# Tuning a minibinder against an AraC-type arabinose-binding domain

The binder covered a patch of β-strands and neighboring loops on a bacterial AraC-type arabinose-binding/dimerisation domain-containing protein. Exposed isoleucines lay on the strands, with several arginines around them. The starting design was a helical minibinder of 71 residues. All structures and binding effects here came from computer prediction, and none were measured.

Target: MTMKKITITGCVIFAFATLVYAQTSMPPATYVKANDIGLTLASSMEQRPALGIGTIISGDDFNINFIRRNAPAGAIIHEQGTELHYITEGAGILVTGGRSIRPAGGGSANIEGGYAQRVTVGDAILIPAGTPHQYTAVEGVVGYLEVRFKAAQY

Starting binder: MTLEELIELLEIILKDEEAGEKLIKKYLNDEEVSPKYKSLLRFLRDAIHEDYNDVYEMYEEYKEKLKEEKQ

A model of the two together, with the target as the first chain:
């Protein structure tokens, strides 16, 4: 007679323990080693000596990279992405705004009518989506943390 | 992947980087795309956000290559 009662009690305890284990904790931070960023940067520069891209995070809502420019670049527009540049190395001239114009005979697009700013270590620049930007000069190199993300509009 | 498809991809990238990136991801997931083309696609994926000049130069070069193949 006592054996039938034990079976019922065991089922209830098992079900309760299963519910307790279903509780989740929040995920930890994503950690990316400096050495791994450096290896991707070095590999990138083997293909593109003038432009290194050290991957940090590649995602749907945002991308985070370390960028190192050894030479001036053409004009860039991200229609969907707002971009933070935080300068970590060297200095350069960053032109923002205006219009991006590609020469009829070919070559890089350039900004007309933009605002030129010398940028150096510790400077932060926020480039709105749709705003042209161009590094028109580097002083040796310019390196920066780059965060590109989709921002809400008001 | 054909040369015509590559030229079309480069045109899309130069006009609309988000559409270009989606198409690159589609080709990268395609088992019929060769490893050599997948290397090129990964190079393009990185370039479309940081230096359009490489994309533009490749586009002009491959258009010329296509004309030579059709002569």
């Amino acid at each position: 007679m006592t054996m039938k009662k034990i079976t019922i009690t065991g089922c209830v305890i098992f079900a309760f323990a299963t519910l307790v284990y279903a509780q989740t904790s929040m995920p930890p931070a994503t950690y990316v080693k400096a050495n791994d960023i450096g290896l991707t940067l070095a590999s990138s520069m083997e293909q593109r000596p003038a432009l290194g891209i050290g991957t940090i995070i590649s995602g749907d809502d945002f991308n985070i990279n370390f960028i190192r420019r050894n030479a001036p670049a053409g004009a860039i527009i991200h229609e969907q992405g707002t971009e933070l540049h935080y300068i970590t190395e060297g200095a350069g001239i960053l032109v923002t705004g205006g219009r991006s114009i590609r020469p009829a005979g070919g070559g890089s697009a350039n900004i007309e009518g933009g605002y030129a700013q010398r940028v150096t270590v510790g400077d932060a620049i926020l480039i709105p989506a749709g705003t042209p930007h161009q590094y028109t000069a580097v002083e040796g190199v310019v390196g920066y943390l780059e965060v590109r993300f989709k921002a809400a509009q008001y | 992947m054909t040369l015509e498809e590559l030229i079309e991809l480069l045109e899309i990238i130069l006009k609309d980087e988000e559409a270009g990136e989606k198409l690159i991801k589609k080709y990268l997931n395609d088992e019929e795309v060769s490893p050599k083309y997948k290397s090129l696609l990964r190079f393009l994926r990185d370039a479309i956000h940081e230096d359009y000049n490489d994309v533009y130069e490749m586009y002009e070069e491959y258009k010329e290559k296509l004309k030579e193949e059709k002569q």

Every mutation was in the binder, and each variant was compared with the working design, the best one up to that point. Mutations came in pairs, so neither could be credited alone.

## Binder helices 1–4 and the target's charged side chains

The first variant was E17R/E50R. Binder E17 had hydrogen-bonded to target H78, while E50 lay against target I53 and I67 and formed salt bridges with R69 and R148. The variant was predicted to bind more weakly, and no reliable pose emerged. An arginine at 50 would plausibly be repelled by the arginines that had paired with glutamate.

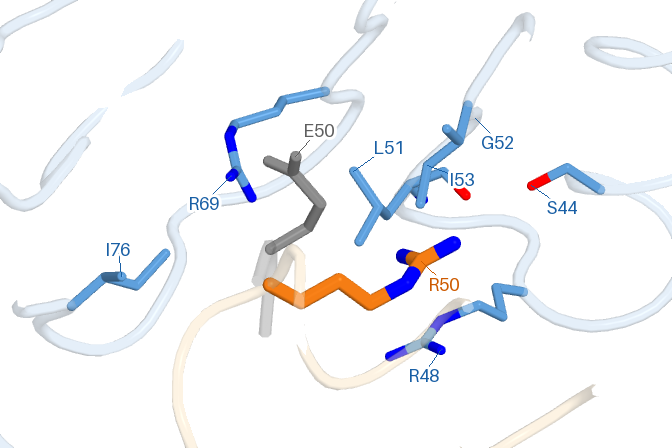
E50R laid onto the earlier pose near target R48, I53 and R69, with the old side chain gray, the new one orange and target residues blue. Dashes in these pictures mark polar contacts in a single prediction; the text goes by what most predictions agree on, which may be fewer bonds.

L14V/D54N changed L14, which had no consistent target contact, and D54, which paired with target R48. Predicted binding was weaker. The model could not place this binder with confidence, perhaps because neutral asparagine gave up the salt bridge.

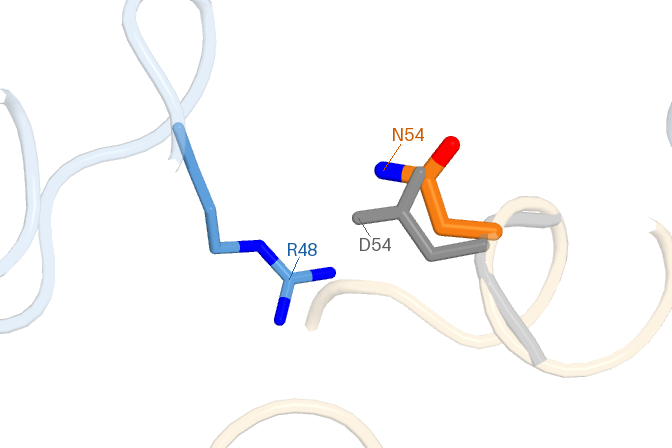
D54N laid onto the earlier pose beside target R48.

In D51E/Y52M, binder D51 had only grazed target L51 and I76, and Y52 had grazed A75 and R102. This pair was expected to bind more weakly. Its pose was uncertain, and such faint original contacts did not explain why.

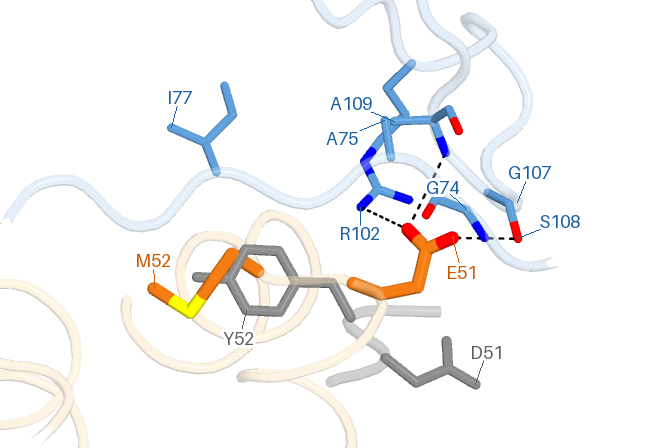
D51E/Y52M with target A75, I77 and R102.

E17Y/E18D altered the partners of target H78 and K150, respectively. The prediction was weaker binding, without a settled pose. Aspartate kept the charge at 18 but may have been too short, or tyrosine may have suited H78 poorly.

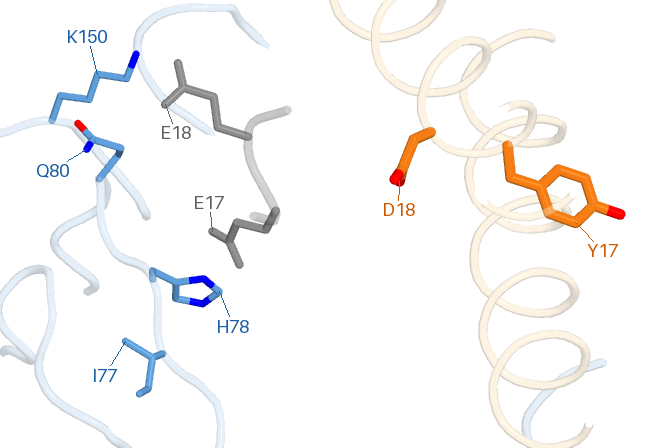
E17Y/E18D laid onto the earlier pose near target H78, Q80 and K150.

E17W/F43S replaced the same H78 partner along with the phenylalanine resting on target R48. It was predicted to bind more weakly and had no dependable pose. Serine would offer little surface to the arginine, although the tryptophan could equally have been responsible.

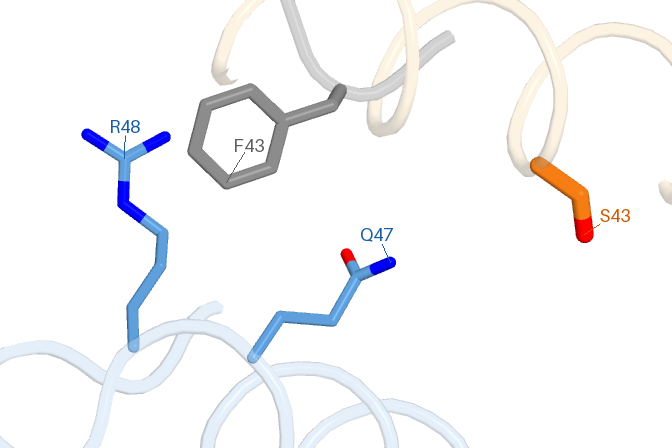
F43S laid onto the earlier pose by target Q47 and R48.

D54E/Y56K lengthened the acid paired with target R48 and removed a ring lying against target R102 and G106. Binding was modelled as weaker, with the placement unresolved. Lysine beside R102 would bring like charges together, a possible cause.

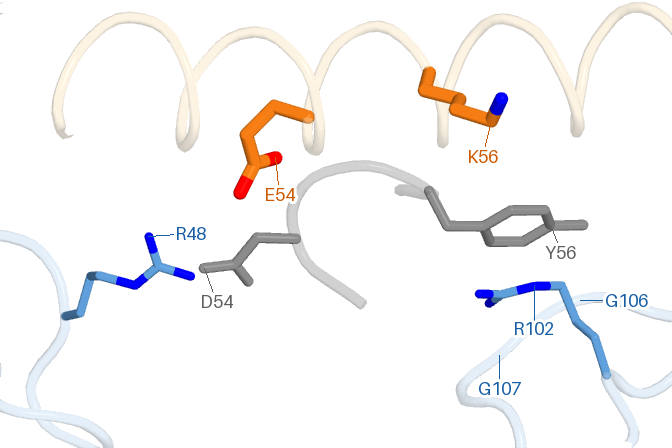
D54E/Y56K laid onto the earlier pose near target R48, R102 and G106.

L14D/L44F changed two leucines that made no regular contact with the target. The variant was predicted to bind more weakly, so the starting sequence remained the working design. No trustworthy pose was found. The contacts offered no explanation, though the binder's own helix packing may have suffered.

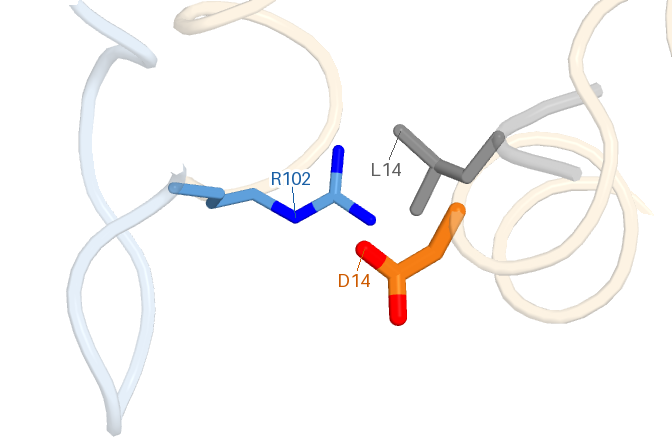
L14D with target R102.

## Target R148, H78 and the S108 loop

Next came H49E/N53D. Binder H49 had leaned on target H78 and R148, with a backbone hydrogen bond to H78, and N53 had hydrogen-bonded to target S108. The variant was predicted to bind more tightly and became the working design. E49 kept the backbone bond and gained a salt bridge to R148. D53 held on to S108, paired with R102 and bonded to the backbone of A109. Elsewhere, binder D51 picked up target R48, while Y56 lost G106. Placing acids beside arginines probably helped.

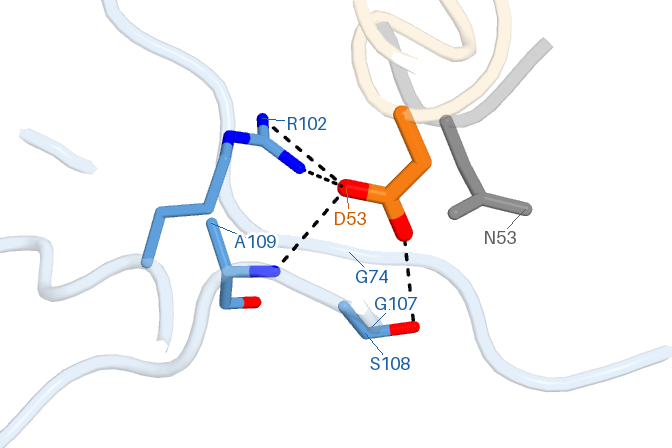
N53D with target R102, S108 and A109.

F43Y/E49Q changed the ring now resting on target Q47 and R48 and neutralized the new partner of R148. Predicted binding tightened, and both mutations were carried forward. Y43 packed against the same residues, though the backbone bond from 43 to R48 dropped out. Q49 exchanged the salt bridge for packing and a backbone hydrogen bond to R148. These trades did not clearly explain the gain.

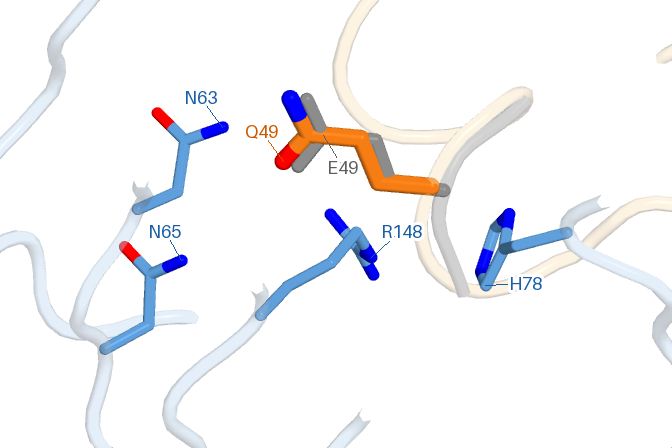
E49Q with target H78 and R148.

## The strand face around target I53 and I67

E17S/E50W replaced the H78 partner and the glutamate that lay on target L51, I53 and I67 while bridging R69 and R148. It was predicted to bind much more weakly. S17 made no lasting contact. W50 covered the same hydrophobic residues, reached target N65 and hydrogen-bonded to E146, but both salt bridges vanished, as did binder Q49's backbone bond to R148. Extra packing apparently could not cover the polar losses.

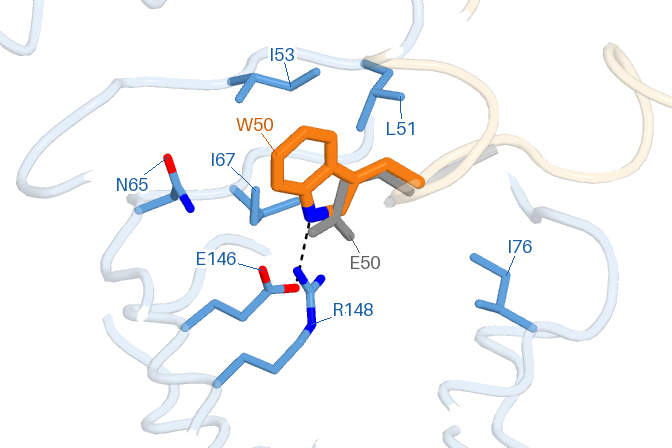
E50W with target I53, I67, E146 and R148.

E50N/D53A removed the acid between target R69 and R148 and the one holding target R102 and S108. Far weaker binding was predicted, with no convincing pose. Losing charge pairing at two separate sites was a likely cause.

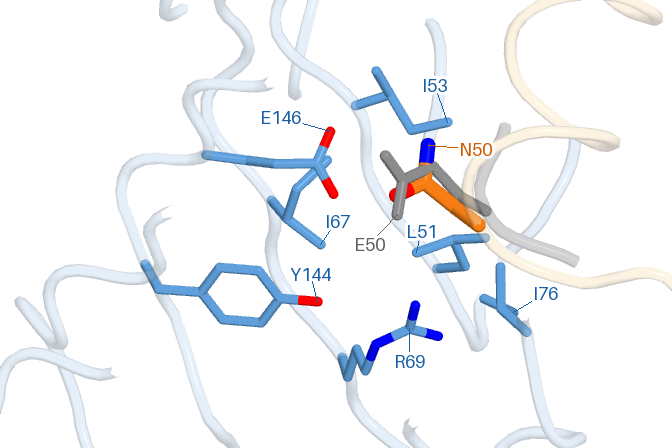
E50N with target I53, I67 and R69.

Q49E/Y52Q restored the acid where glutamine had contacted target R148 and H78, and replaced a tyrosine that only brushed target A75, I76 and R102. This variant was expected to bind more tightly and took over as the working design. E49 regained the R148 salt bridge, while Q52 packed on I76 and hydrogen-bonded to the backbone of I77. Since position 49 had now changed in both directions in improved variants, the new Q52 contacts were the more appealing explanation, though an unproven one.

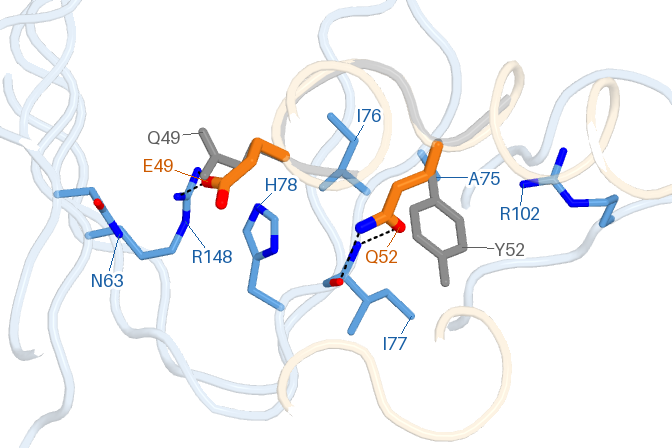
Q49E/Y52Q with target I76, I77, H78 and R148.

E50K/D53N reversed the charge facing target R69 and R148 and neutralized the partner of target R102. The model predicted much weaker binding. K50 formed a salt bridge with target E146, which had sat uncomfortably near the glutamate, but it lost both arginine pairings and brought positive charge close to R148. N53 retained hydrogen bonds without the salt bridge. The arginines seemed to matter more than E146.

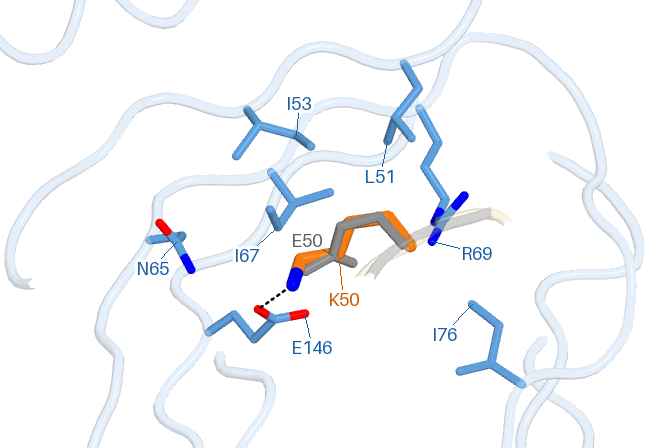
E50K with target I67, R69 and E146.

## Target I76–H78 and the R48 side

E17Y/D54Y put tyrosines in place of the acids contacting target H78 and R48. Predicted binding weakened sharply, and the binder found no well-defined position. Either the added bulk or the loss of the acids could have been responsible.

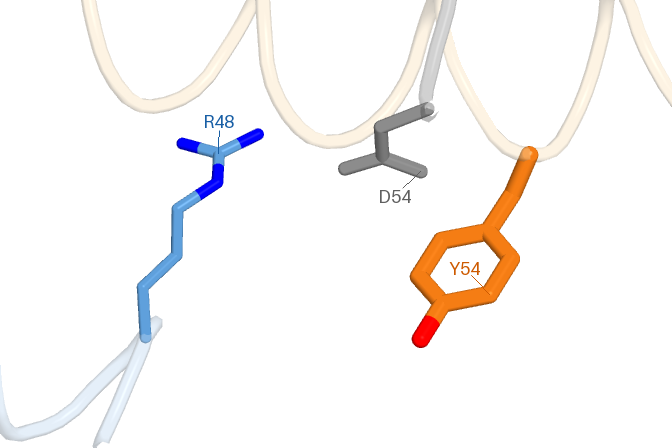
D54Y laid onto the earlier pose beside target R48.

E17H/Y56S changed the H78 partner and the ring lying on target R102. It was predicted to bind far more weakly. H17 lost H78 and merely skimmed I77, whereas S56 still touched R102. That pointed toward the missing hydrogen bond, although the smaller side chain at 56 may have contributed.

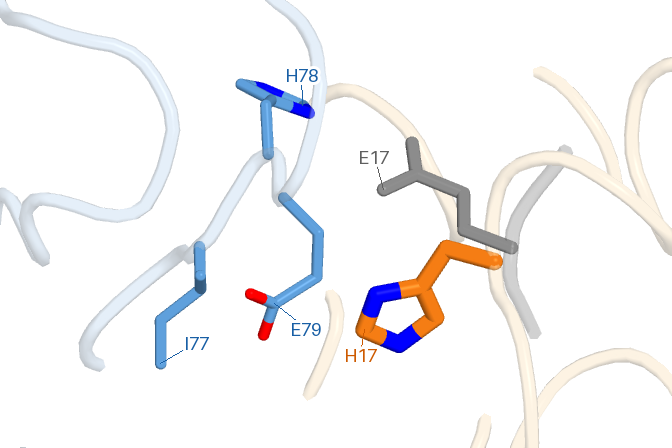
E17H with target I77, H78 and E79.

E50H/Q52Y replaced the acid bridging target R69 and R148 and the glutamine bonded to target I77. Binding was computed to be much weaker. H50 stayed on I53 and I67 and hydrogen-bonded to E146, but made no salt bridges. Y52 returned to glancing contacts, and binder E17 packed less on H78. The losses at both mutated sites probably counted.

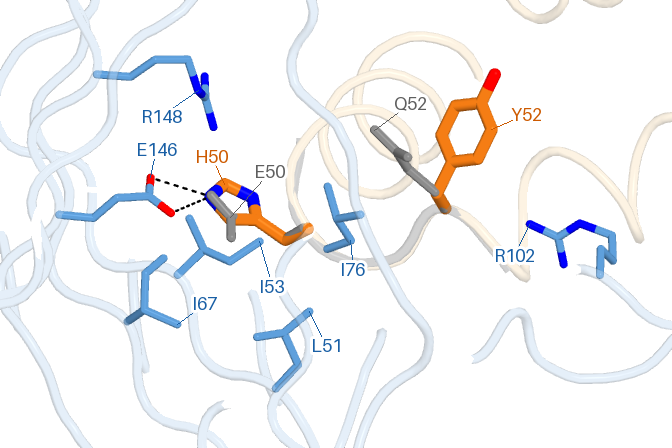
E50H/Q52Y with target I53, I76, E146 and R148.

E18Q/Y43L removed the charge paired with target K150 and the ring against target Q47 and R48. Predicted binding was essentially unchanged, and the working design was retained. Q18 hydrogen-bonded to target Q80 instead. L43 kept the Q47 packing and a backbone bond to R48, suggesting some tolerance at both positions.

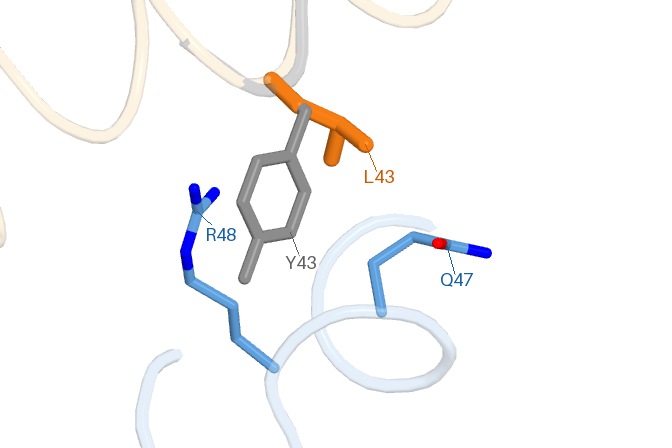
Y43L with target Q47 and R48.

E17L/D54W placed hydrophobic residues where acids had met target H78 and R48. The variant was predicted to bind much more weakly. No credible pose was obtained, consistent with these sites preferring their acidic partners.

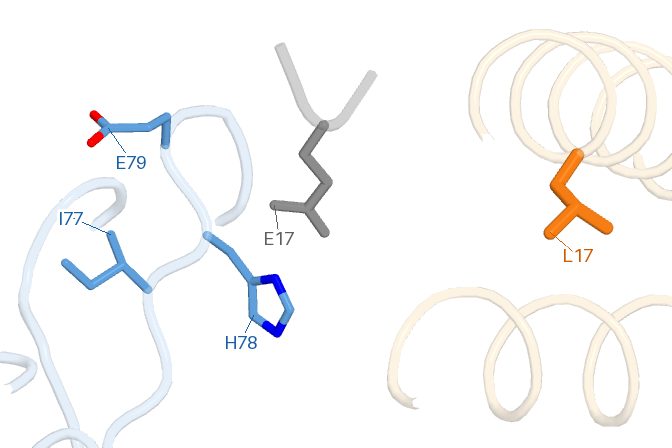
E17L laid onto the earlier pose near target I77, H78 and E79.

## The whole interface

The best design overall came from the Q49E/Y52Q variant and differed from the start by F43Y/H49E/Y52Q/N53D. It was predicted to bind far more tightly than the start, with a confidently modelled interface that also paired binder K25 with target D60.

Final binder: MTLEELIELLEIILKDEEAGEKLIKKYLNDEEVSPKYKSLLRYLRDAIEEDQDDVYEMYEEYKEKLKEEKQ

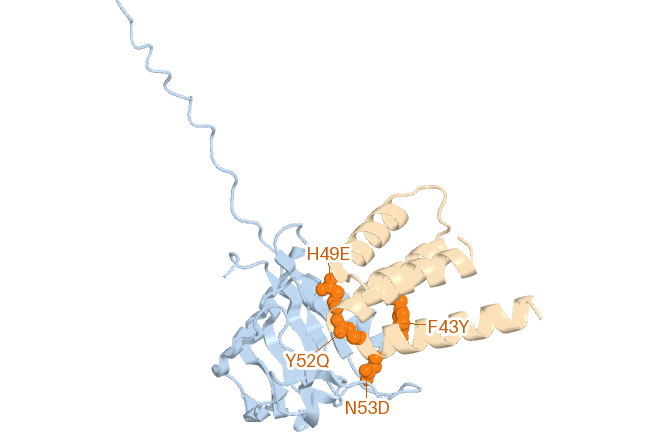
The final complex, with the target pale blue, the binder pale orange and side chains that differ from the start as orange spheres.

The predictions favored an acidic binder face matched to the target's arginines. Binder E50 was central, lying on the hydrophobic strands while pairing with target R69 and R148. D53 suited target R102 and the S108 loop, D51 and D54 met R48, and E17 hydrogen-bonded to H78. Glutamine at 52 reached the target's I77 backbone, and tyrosine at 56 rested on R102.

There appeared to be more freedom at binder position 49 (glutamate or glutamine), 43 (an aromatic ring or leucine) and 18 (glutamate or glutamine). The predictions argued against basic, aromatic or neutral amide residues at 50, and against replacing E17 or D54. Every variant that changed one of those residues was predicted to bind more weakly, although each also carried a second mutation.